The target is a probable extracellular repeat protein of the HAF family from Actinokineospora iranica, possibly a single domain of it.

Target sequence: MIGNRDLLVALGPLWSGDQMIRLGTLGRQHSEVASGPQAINDAGDVVGTSSTAAGAPRAFLWRHGTMIDLGTAGGTYSSAKAVNDRGDVVGISSDTSDDYRRTFLWRDGTMTDLGTVGGKDARPFALNNRGQVVGSSEDKTHGIRPTLWTTR

Starting nanobody, numbered sequentially along the chain: QVQLVESGGGSVQAGGSLRLSCAASGSTSSIDQMGWYRQAPGKQRELVAAIWSGGFIFYADFVKGRFTISRDNAKNTVYLQMNSLKPEDTAVYYCKAIDDSGSPGTILKRYWGQGTQVTVSS

Modelled complex:
């Protein structure tokens, strides 16, 4: 478990004499960067999950020293998975019932539920710079399908 | 597979307290969220409180500081301490667990308990 107040990110070379920069939180003392290779892009945007003032997990985008709350797609919690070099973010948001998790795209201040292939749950794994998102989606028979979402 | 067993429900007078427990057994290593939902007759099931493996906690607005969720990781058990109970808290309370390994090609699995009745009389 990483610390429960601020996340520390070393920019530039990781060792010996470089600065650590605190990312902050969205209101409480807990933040985590996304796991995996797309937690950061070439512009230095960082994505992950931070506690809101109410304590709920919320997807964030850290950009130029500011932690931006990405919101939800209708539910009470969200978590970011990946950011591309355009600054698009994908992740999981709970739906309005809070029973199911949906793949979101956040772009230019707007969070959009990308949908499923017939079921109720979906999750992203990766996002490229052309707005294509890959992941998994439940189908209407409750099977798990590899899924490509195409966005503009 | 994960099995969830709730306990601790019952009847109390308004202002009273109850402590609900939800014990998870089976293949529990990738459970990332556990929580409590409630359903009153004629109403939709609603989230009461949830706790994530990363330490995040959520409470619904109607809780207003009266309930506390906690987790004993060694026992894979989640608790809901309910204080200052009101008649409108009367409902069946369900434990939910979400198993999300995060592995490519997988999708989350969700498990529900059978529910435990909470009745608050005035």
């Amino acid at each position: 478990m990483i610390g429960n107040r601020d996340l520390l990110v070393a920019l530039g070379p990781l060792w010996s004499g470089d600065q650590m920069i605190r990312l902050g939180t969205l209101g409480r003392q807990h933040s985590e960067v996304a796991s995996g290779p797309q937690a950061i892009n070439d512009a230095g945007d960082v994505v992950g999950t931070s506690s809101t003032a109410a304590g709920a997990p919320r997807a964030f985008l850290w950009r130029h020293g500011t932690m931006i709350d990405l919101g939800t797609a209708g539910g009470t919690y969200s978590s970011a998975k990946a950011v591309n070099d355009r600054g698009d973010v994908v992740g999981i948001s709970s739906d309005t019932s809070d029973d199911y998790r949906r793949t979101f795209l956040w772009r230019d201040g707007t969070m959009t539920d990308l949908g499923t292939v017939g079921g109720k749950d979906a999750r992203p794994f990766a996002l490229n710079n052309r707005g294509q998102v890959v992941g998994s989606s439940e189908d209407k028979t409750h099977g798990i399908r590899p899924t490509l979402w195409t966005t503009r | 597979q994960v099995q969830l067993v709730e306990s601790g429900g019952g009847s109390v007078q308004a202002g009273g307290s109850l402590r609900l427990s939800c014990a998870a057994s089976g293949s529990t290593s990738s459970i990332d969220q556990m929580g409590w939902y409630r359903q009153a007759p004629g109403k939709q099931r609603e989230l009461v409180a949830a706790i994530w493996s990363g330490g995040f906690i959520f409470y619904a607005d109607f809780v207003k500081g009266r309930f506390t969720i906690s987790r004993d990781n060694a026992k894979n058990t989640v608790y809901l301490q309910m204080n200052s109970l009101k008649p409108e808290d009367t409902a069946v309370y369900y434990c939910k667990a979400i198993d999300d390994s995060g592995s490519p090609g997988t999708i989350l699995k969700r498990y529900w308990g059978q529910g435990t009745q909470v009745t608050v009389s005035s």

All structures and outcomes described here come from a computational model, so they are plausible predictions that no experiment has checked.

The first round made the edits G105P and R110M in CDR3 of the starting nanobody, which served as the template. The result was a large predicted loss, and the variant could not be placed reliably on the target. The binder's Arg110 had formed a salt bridge with the target's Asp121, hydrogen-bonded to the backbone of Asp99 and rested against Tyr100. Methionine has neither the charge nor the hydrogen-bond donors for this job. Gly105 had only grazed the target's Phe125, Ser136 and Ile144, but a proline there could have restricted the shape of the loop. Either edit might have been responsible, and both were dropped.

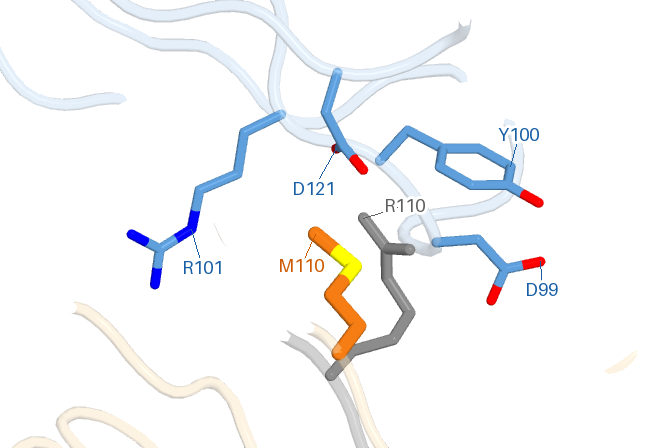
R110M beside the target's Asp99, Tyr100, Arg101 and Asp121, with the old side chain in gray, the new one in orange and target residues in blue. Here and below, any dashes link polar atoms that lie close in one sampled model; the discussion ignores those that don't recur across predictions.

Round two tried S53M and F56R in CDR2. These also brought a large predicted loss, with no dependable pose. Ser53 had made no lasting contact, whereas Phe56 had nestled among the target's His30, Glu32, Thr49, Ser50, Ser51 and Pro57. A flexible, charged arginine is probably a poor substitute for a flat ring in that pocket, although the extra bulk of Met53 could also have interfered. The template was unchanged.

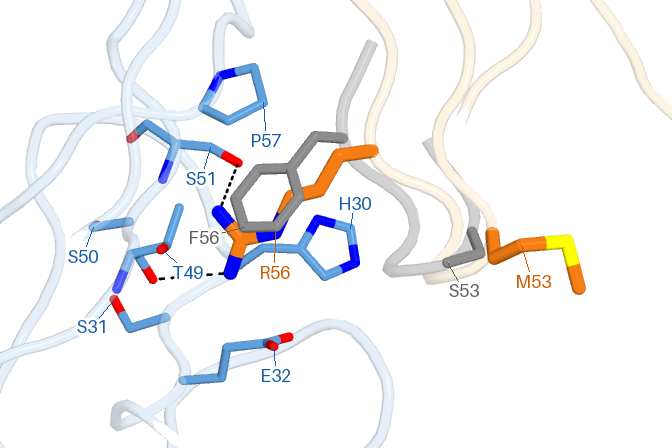
F56R and S53M, shown with the target's His30, Glu32, Thr49, Ser50, Ser51 and Pro57.

The third round tested F56Y alone, and the prediction was essentially level. Tyrosine kept the ring against the target's His30, Thr49, Ser50, Ser51 and Pro57, gave up the packing on Glu32 and added a hydrogen bond to the backbone of Thr49. A hydroxyl must shed water to enter an interface, which may be why the new bond brought no net benefit. The template kept its phenylalanine.

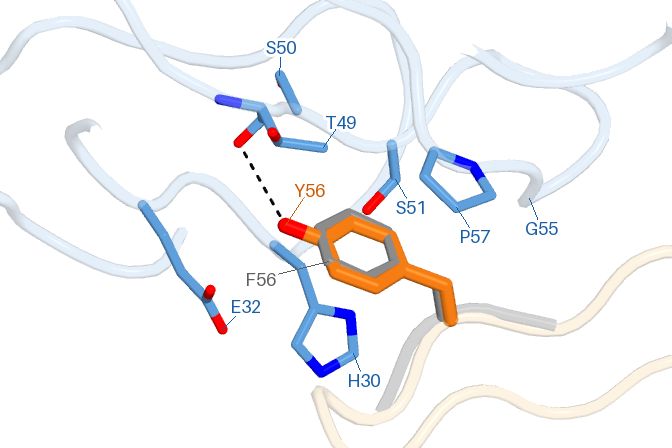
F56Y among the target's His30, Glu32, Thr49, Ser50, Ser51 and Pro57.

In round four, F56Y was combined with P104I and G105F in CDR3, for a predicted gain. Tyr56 sat as it had in the previous round. Pro104 had only skimmed the target's Phe125, but Ile104 lay against both Arg123 and Phe125 and made a backbone hydrogen bond to Ser136. Replacing proline frees a backbone NH, and isoleucine offers a branched hydrophobic surface. Phe105 merely brushed the target's Ile144. Elsewhere, the binder's Gln33 traded its hydrogen bond with the target's Tyr77 for one with Asp98, and the framework contacts with Asp98 were rearranged. Since F56Y alone had been neutral, the CDR3 pair probably mattered, with the contacts pointing toward Ile104. All three edits entered the template.

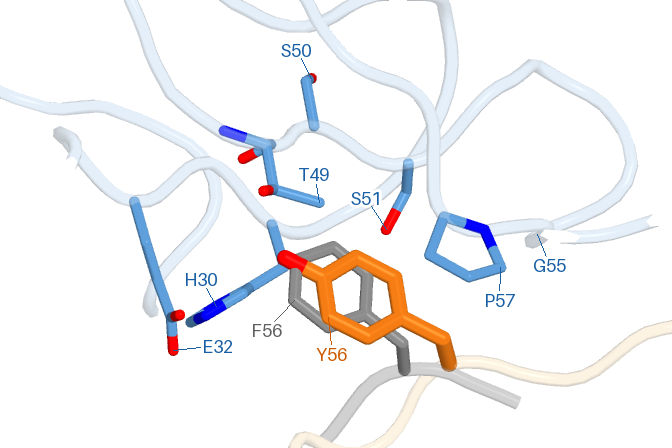
F56Y with the target's His30, Thr49, Ser50, Ser51 and Pro57 around it.

Round five introduced I57V and F58L in CDR2 and T106W in CDR3, with no appreciable predicted change. Val57 preserved the backbone hydrogen bonds to the target's Gly55 and Ala56 and added some packing on Gly55. Leu58 leaned on the target's Thr76 as phenylalanine had, and Trp106, for all its size, made as little contact with Ile144 as threonine. The binder's Asp100 and Ile107 gained contacts around the target's Arg123, while hydrogen bonds to its Asp98 disappeared. These shifts may have offset one another, and none of the edits was kept.

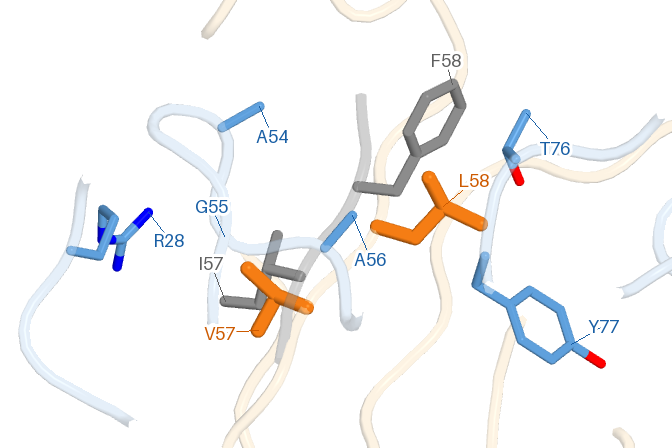
I57V and F58L near the target's Gly55, Ala56 and Thr76.

The sixth round took I57V by itself, and the predicted binding again held steady. The backbone pairing with the target's Gly55 and Ala56 survived, as expected for bonds that do not involve the side chain. The binder's Gln33, Tyr37 and Lys96 lost their hydrogen bonds to the target's Asp98 at no evident cost, which suggests that those bonds were dispensable. Ile57 stayed in the template.

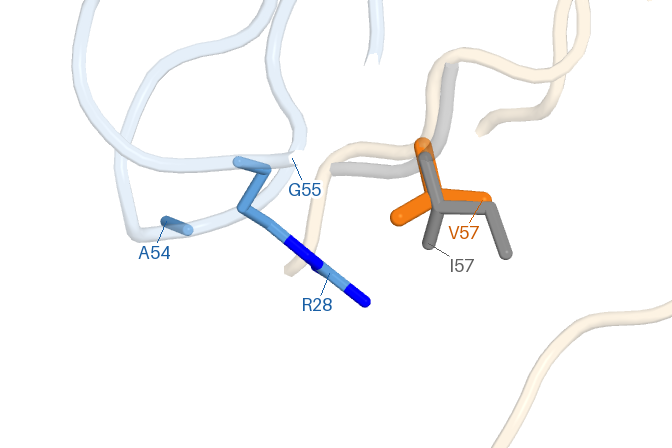
I57V next to the target's Arg28, Ala54 and Gly55.

Round seven paired Q33V in CDR1 with F58L and gave a predicted loss. Gln33 had hydrogen-bonded to the target's Asp98 and Arg101, but valine, short and nonpolar, could hardly reach Arg101. Leu58 still lay against the target's Thr76. New contacts elsewhere, including a hydrogen bond from the binder's Tyr56 to the target's Glu32, did not compensate. Because F58L had been part of a neutral variant, the missing glutamine was the likelier cause, though it was not tested separately. Both edits were discarded.

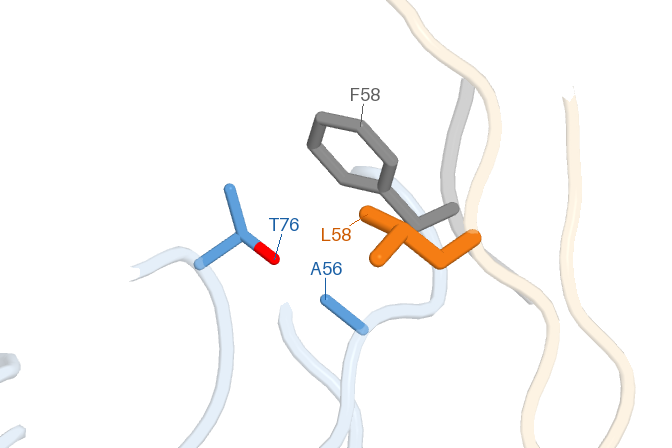
F58L beside the target's Ala56 and Thr76.

A single edit, T106M, made up round eight, and a predicted loss followed. Thr106 had been in marginal contact with the target's Ile144, and methionine found no consistent partner. Hydrogen bonds to the target's Asp98 vanished, but they had also done so in neutral rounds, and the binder's Phe58 and Arg110 actually gained contacts. The contacts therefore did not explain this result, and the template retained threonine.

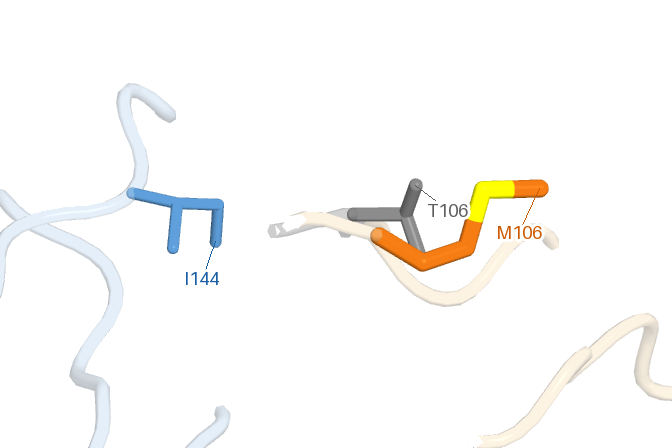
T106M shown with the target's Ile144.

Round nine made the CDR3 edit L108I, which produced a predicted gain. Leucine had rested on the target's Arg101 and Asp121, and isoleucine kept both while also reaching Arg123. The binder's Ser103 gained a backbone hydrogen bond to Arg123 as well, and its Tyr37 and Lys96 bonded to the backbone of the target's Ser97. Arginine has a hydrocarbon stem that can support hydrophobic packing, and moving the branch closer to the backbone probably fitted these stems better. Ile108 joined the template.

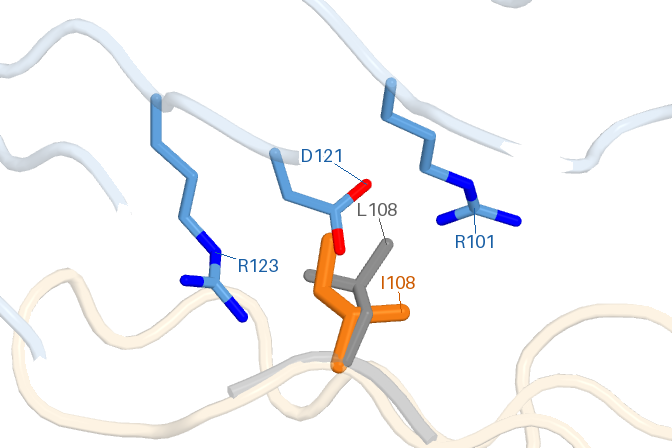
L108I against the target's Arg101, Asp121 and Arg123.

The tenth round brought together I57F and I107R, and the model predicted a gain. Phe57 maintained the backbone pairing with the target's Gly55 and Ala56, while its ring spread over Arg28, Ala54 and Gly55, a surface isoleucine had left unused. Ile107 had been in contact with the target's Ile144. Arginine kept that contact, extended to His142 and formed a salt bridge with Glu138. The binder's Gly54 also regained a backbone hydrogen bond to the target's His30, present in the starting design. Both edits added plausible contacts, so neither could be credited alone, and both were carried forward.

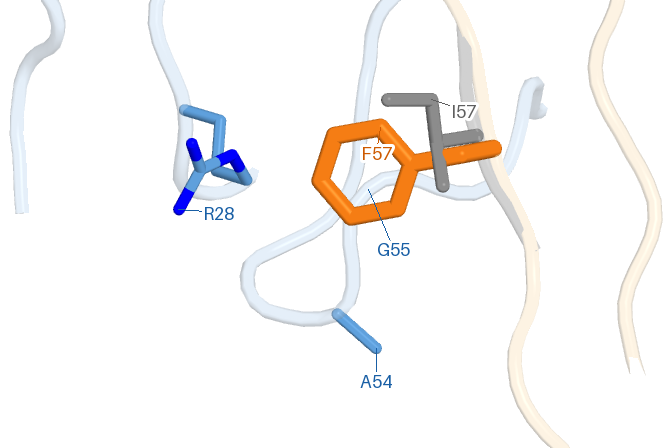
I57F alongside the target's Arg28, Ala54 and Gly55.

Round eleven applied D32T in CDR1 and D100L in CDR3. The predicted loss was large, and the model no longer settled on a trustworthy pose. The binder's Asp32 had formed a salt bridge with the target's Arg101, and its Asp100 had bridged to both Arg101 and Arg123. Two neutral replacements would leave this positive patch without its acidic partners, a likely reason for the collapse, although the share of each edit remained unknown. The template kept both aspartates.

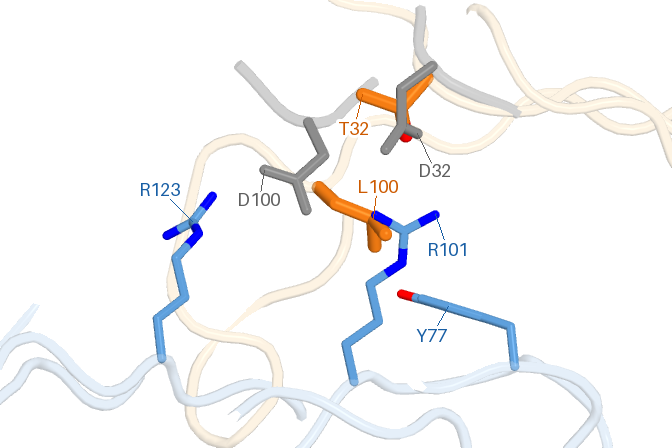
D100L and D32T near the target's Tyr77, Arg101 and Arg123, with the variant laid onto the earlier design's pose.

In round twelve, D100E and R107W led to another large predicted loss. Glu100 still formed a salt bridge with the target's Arg101, but no longer with Arg123. Trp107 lay across the target's Asp121, Ser137, Glu138 and Ile144, without the salt bridge to Glu138 or the contact with His142. The binder's Ser103, Ile104 and Thr106 also let go of Arg123. The longer acid, the bulky ring or both had apparently shifted CDR3 away from that arginine, so preserving the negative charge was not enough in this variant. Neither edit was adopted.

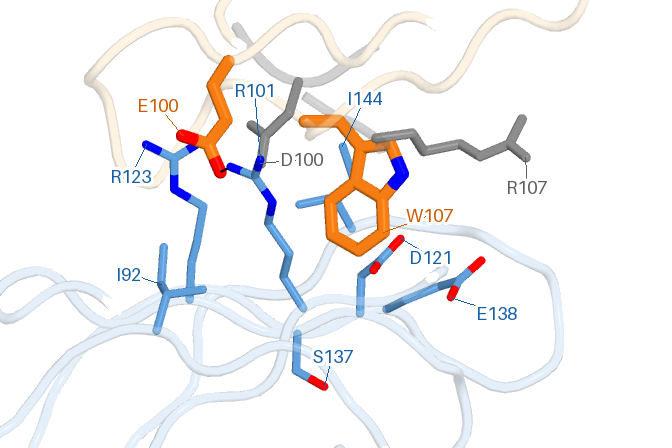
R107W and D100E with the target's Arg101, Asp121, Arg123, Ser137, Glu138 and Ile144.

Round thirteen tested T106V, which made no real difference to the prediction. In this template Thr106 bonded to the target's Arg123 through its backbone, and valine did the same. The two side chains have nearly the same shape, so the result suggested that the hydroxyl contributed little. Threonine remained.

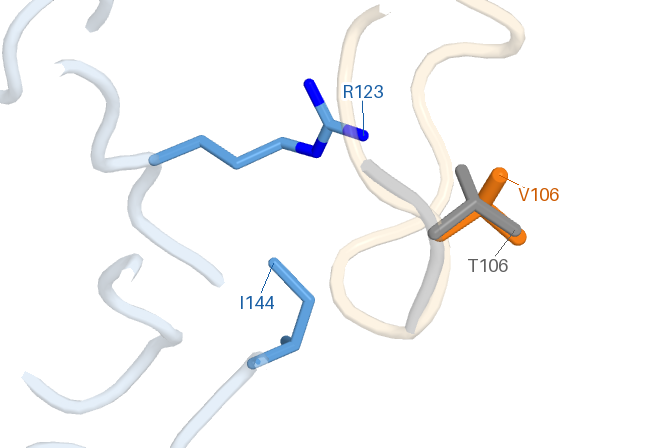
T106V near the target's Arg123 and Ile144.

With F105D in round fourteen, the prediction showed neither gain nor loss. Aspartate, like phenylalanine, only glanced off the target's Ile144. The binder's Ile104 picked up packing on the target's Gly135 and Ser136, while its Gly54 lost the bond to His30. Tolerance of such different side chains implied that position 105 was largely exposed, and it strengthened the case for Ile104 in round four. The template kept Phe105.

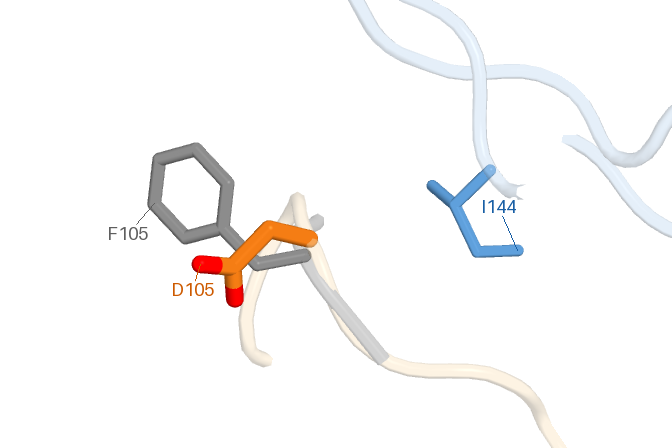
F105D beside the target's Ile144.

Round fifteen made the edit R107L, and predicted binding stayed about the same. Leucine gave up the salt bridge but still lay against the target's Glu138, His142 and Ile144. Covering this surface thus seemed to matter more than pairing charges, perhaps because a salt bridge open to water adds little. The result also hinted that the gain in round ten had not depended on that bridge. Arg107 stayed in place.

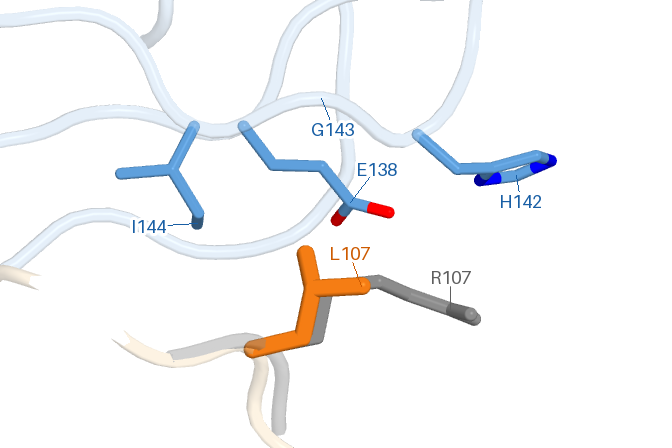
R107L against the target's Glu138, His142 and Ile144.

In round sixteen, Y56L and F57L together caused a predicted loss. Leu56 touched only the target's His30 and Pro57, giving up the packing on Thr49, Ser50 and Ser51 and the hydrogen bonds to Glu32 and the Thr49 backbone. Leu57 lost the packing on the target's Arg28, Ala54 and Gly55 and kept its backbone pairing only with Ala56. Leucine was probably too small to stand in for these rings, though the two effects were not separated. Both edits were set aside.

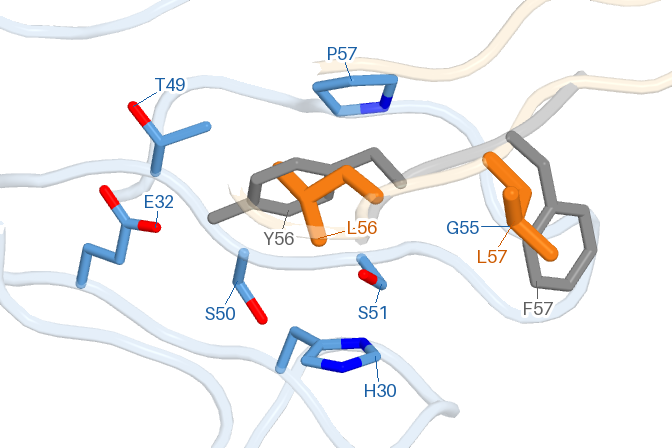
Y56L and F57L with the target's His30, Glu32, Thr49, Ser50, Ser51, Gly55 and Pro57.

The best design overall was the template from round ten, carrying F56Y, I57F, P104I, G105F, I107R and L108I. It showed a large predicted gain over the starting nanobody, and its interface was modelled with confidence.

Final sequence: QVQLVESGGGSVQAGGSLRLSCAASGSTSSIDQMGWYRQAPGKQRELVAAIWSGGYFFYADFVKGRFTISRDNAKNTVYLQMNSLKPEDTAVYYCKAIDDSGSIFTRIKRYWGQGTQVTVSS

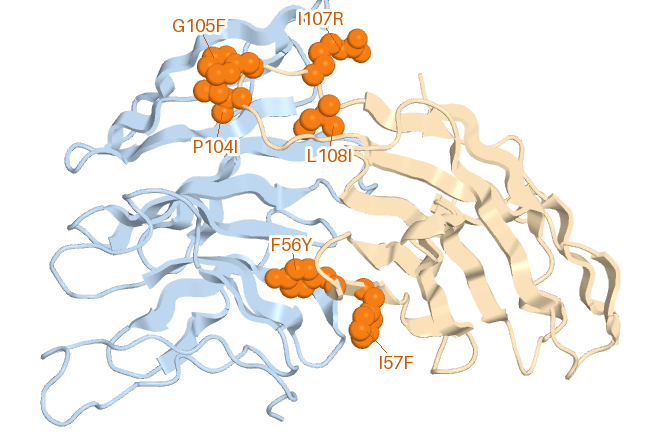
The whole final complex, with the target in pale blue, the binder in pale orange and the side chains that differ from the start as orange spheres.

Against this target, the predictions favored a binder that surrounded the target's Arg101 and Arg123 with both charge and packing. That meant aspartates at binder positions 32 and 100, a hydrogen-bonding glutamine at 33, and isoleucines at 104 and 108, with the CDR3 backbone bonded to Arg123. The binder's Lys96 and Arg110 supplied positive partners for the target's Asp99 and Asp121. In CDR2, the predictions favored phenylalanine or tyrosine at 56, in the pocket between the target's His30 and Pro57, and phenylalanine at 57, over Arg28, Ala54 and Gly55. The binder's Trp52, never edited, also lay against the target's Pro57 and Tyr77.

There was more freedom at binder position 107, where arginine or leucine served, at 105, which took phenylalanine or aspartate, and at 106, which took threonine or valine but not methionine. The predictions disfavored variants that removed the charged partners, loosened CDR3 from the target's Arg123, or replaced the CDR2 rings at 56 and 57 with non-aromatic side chains, although each of these warnings came from edits made in pairs.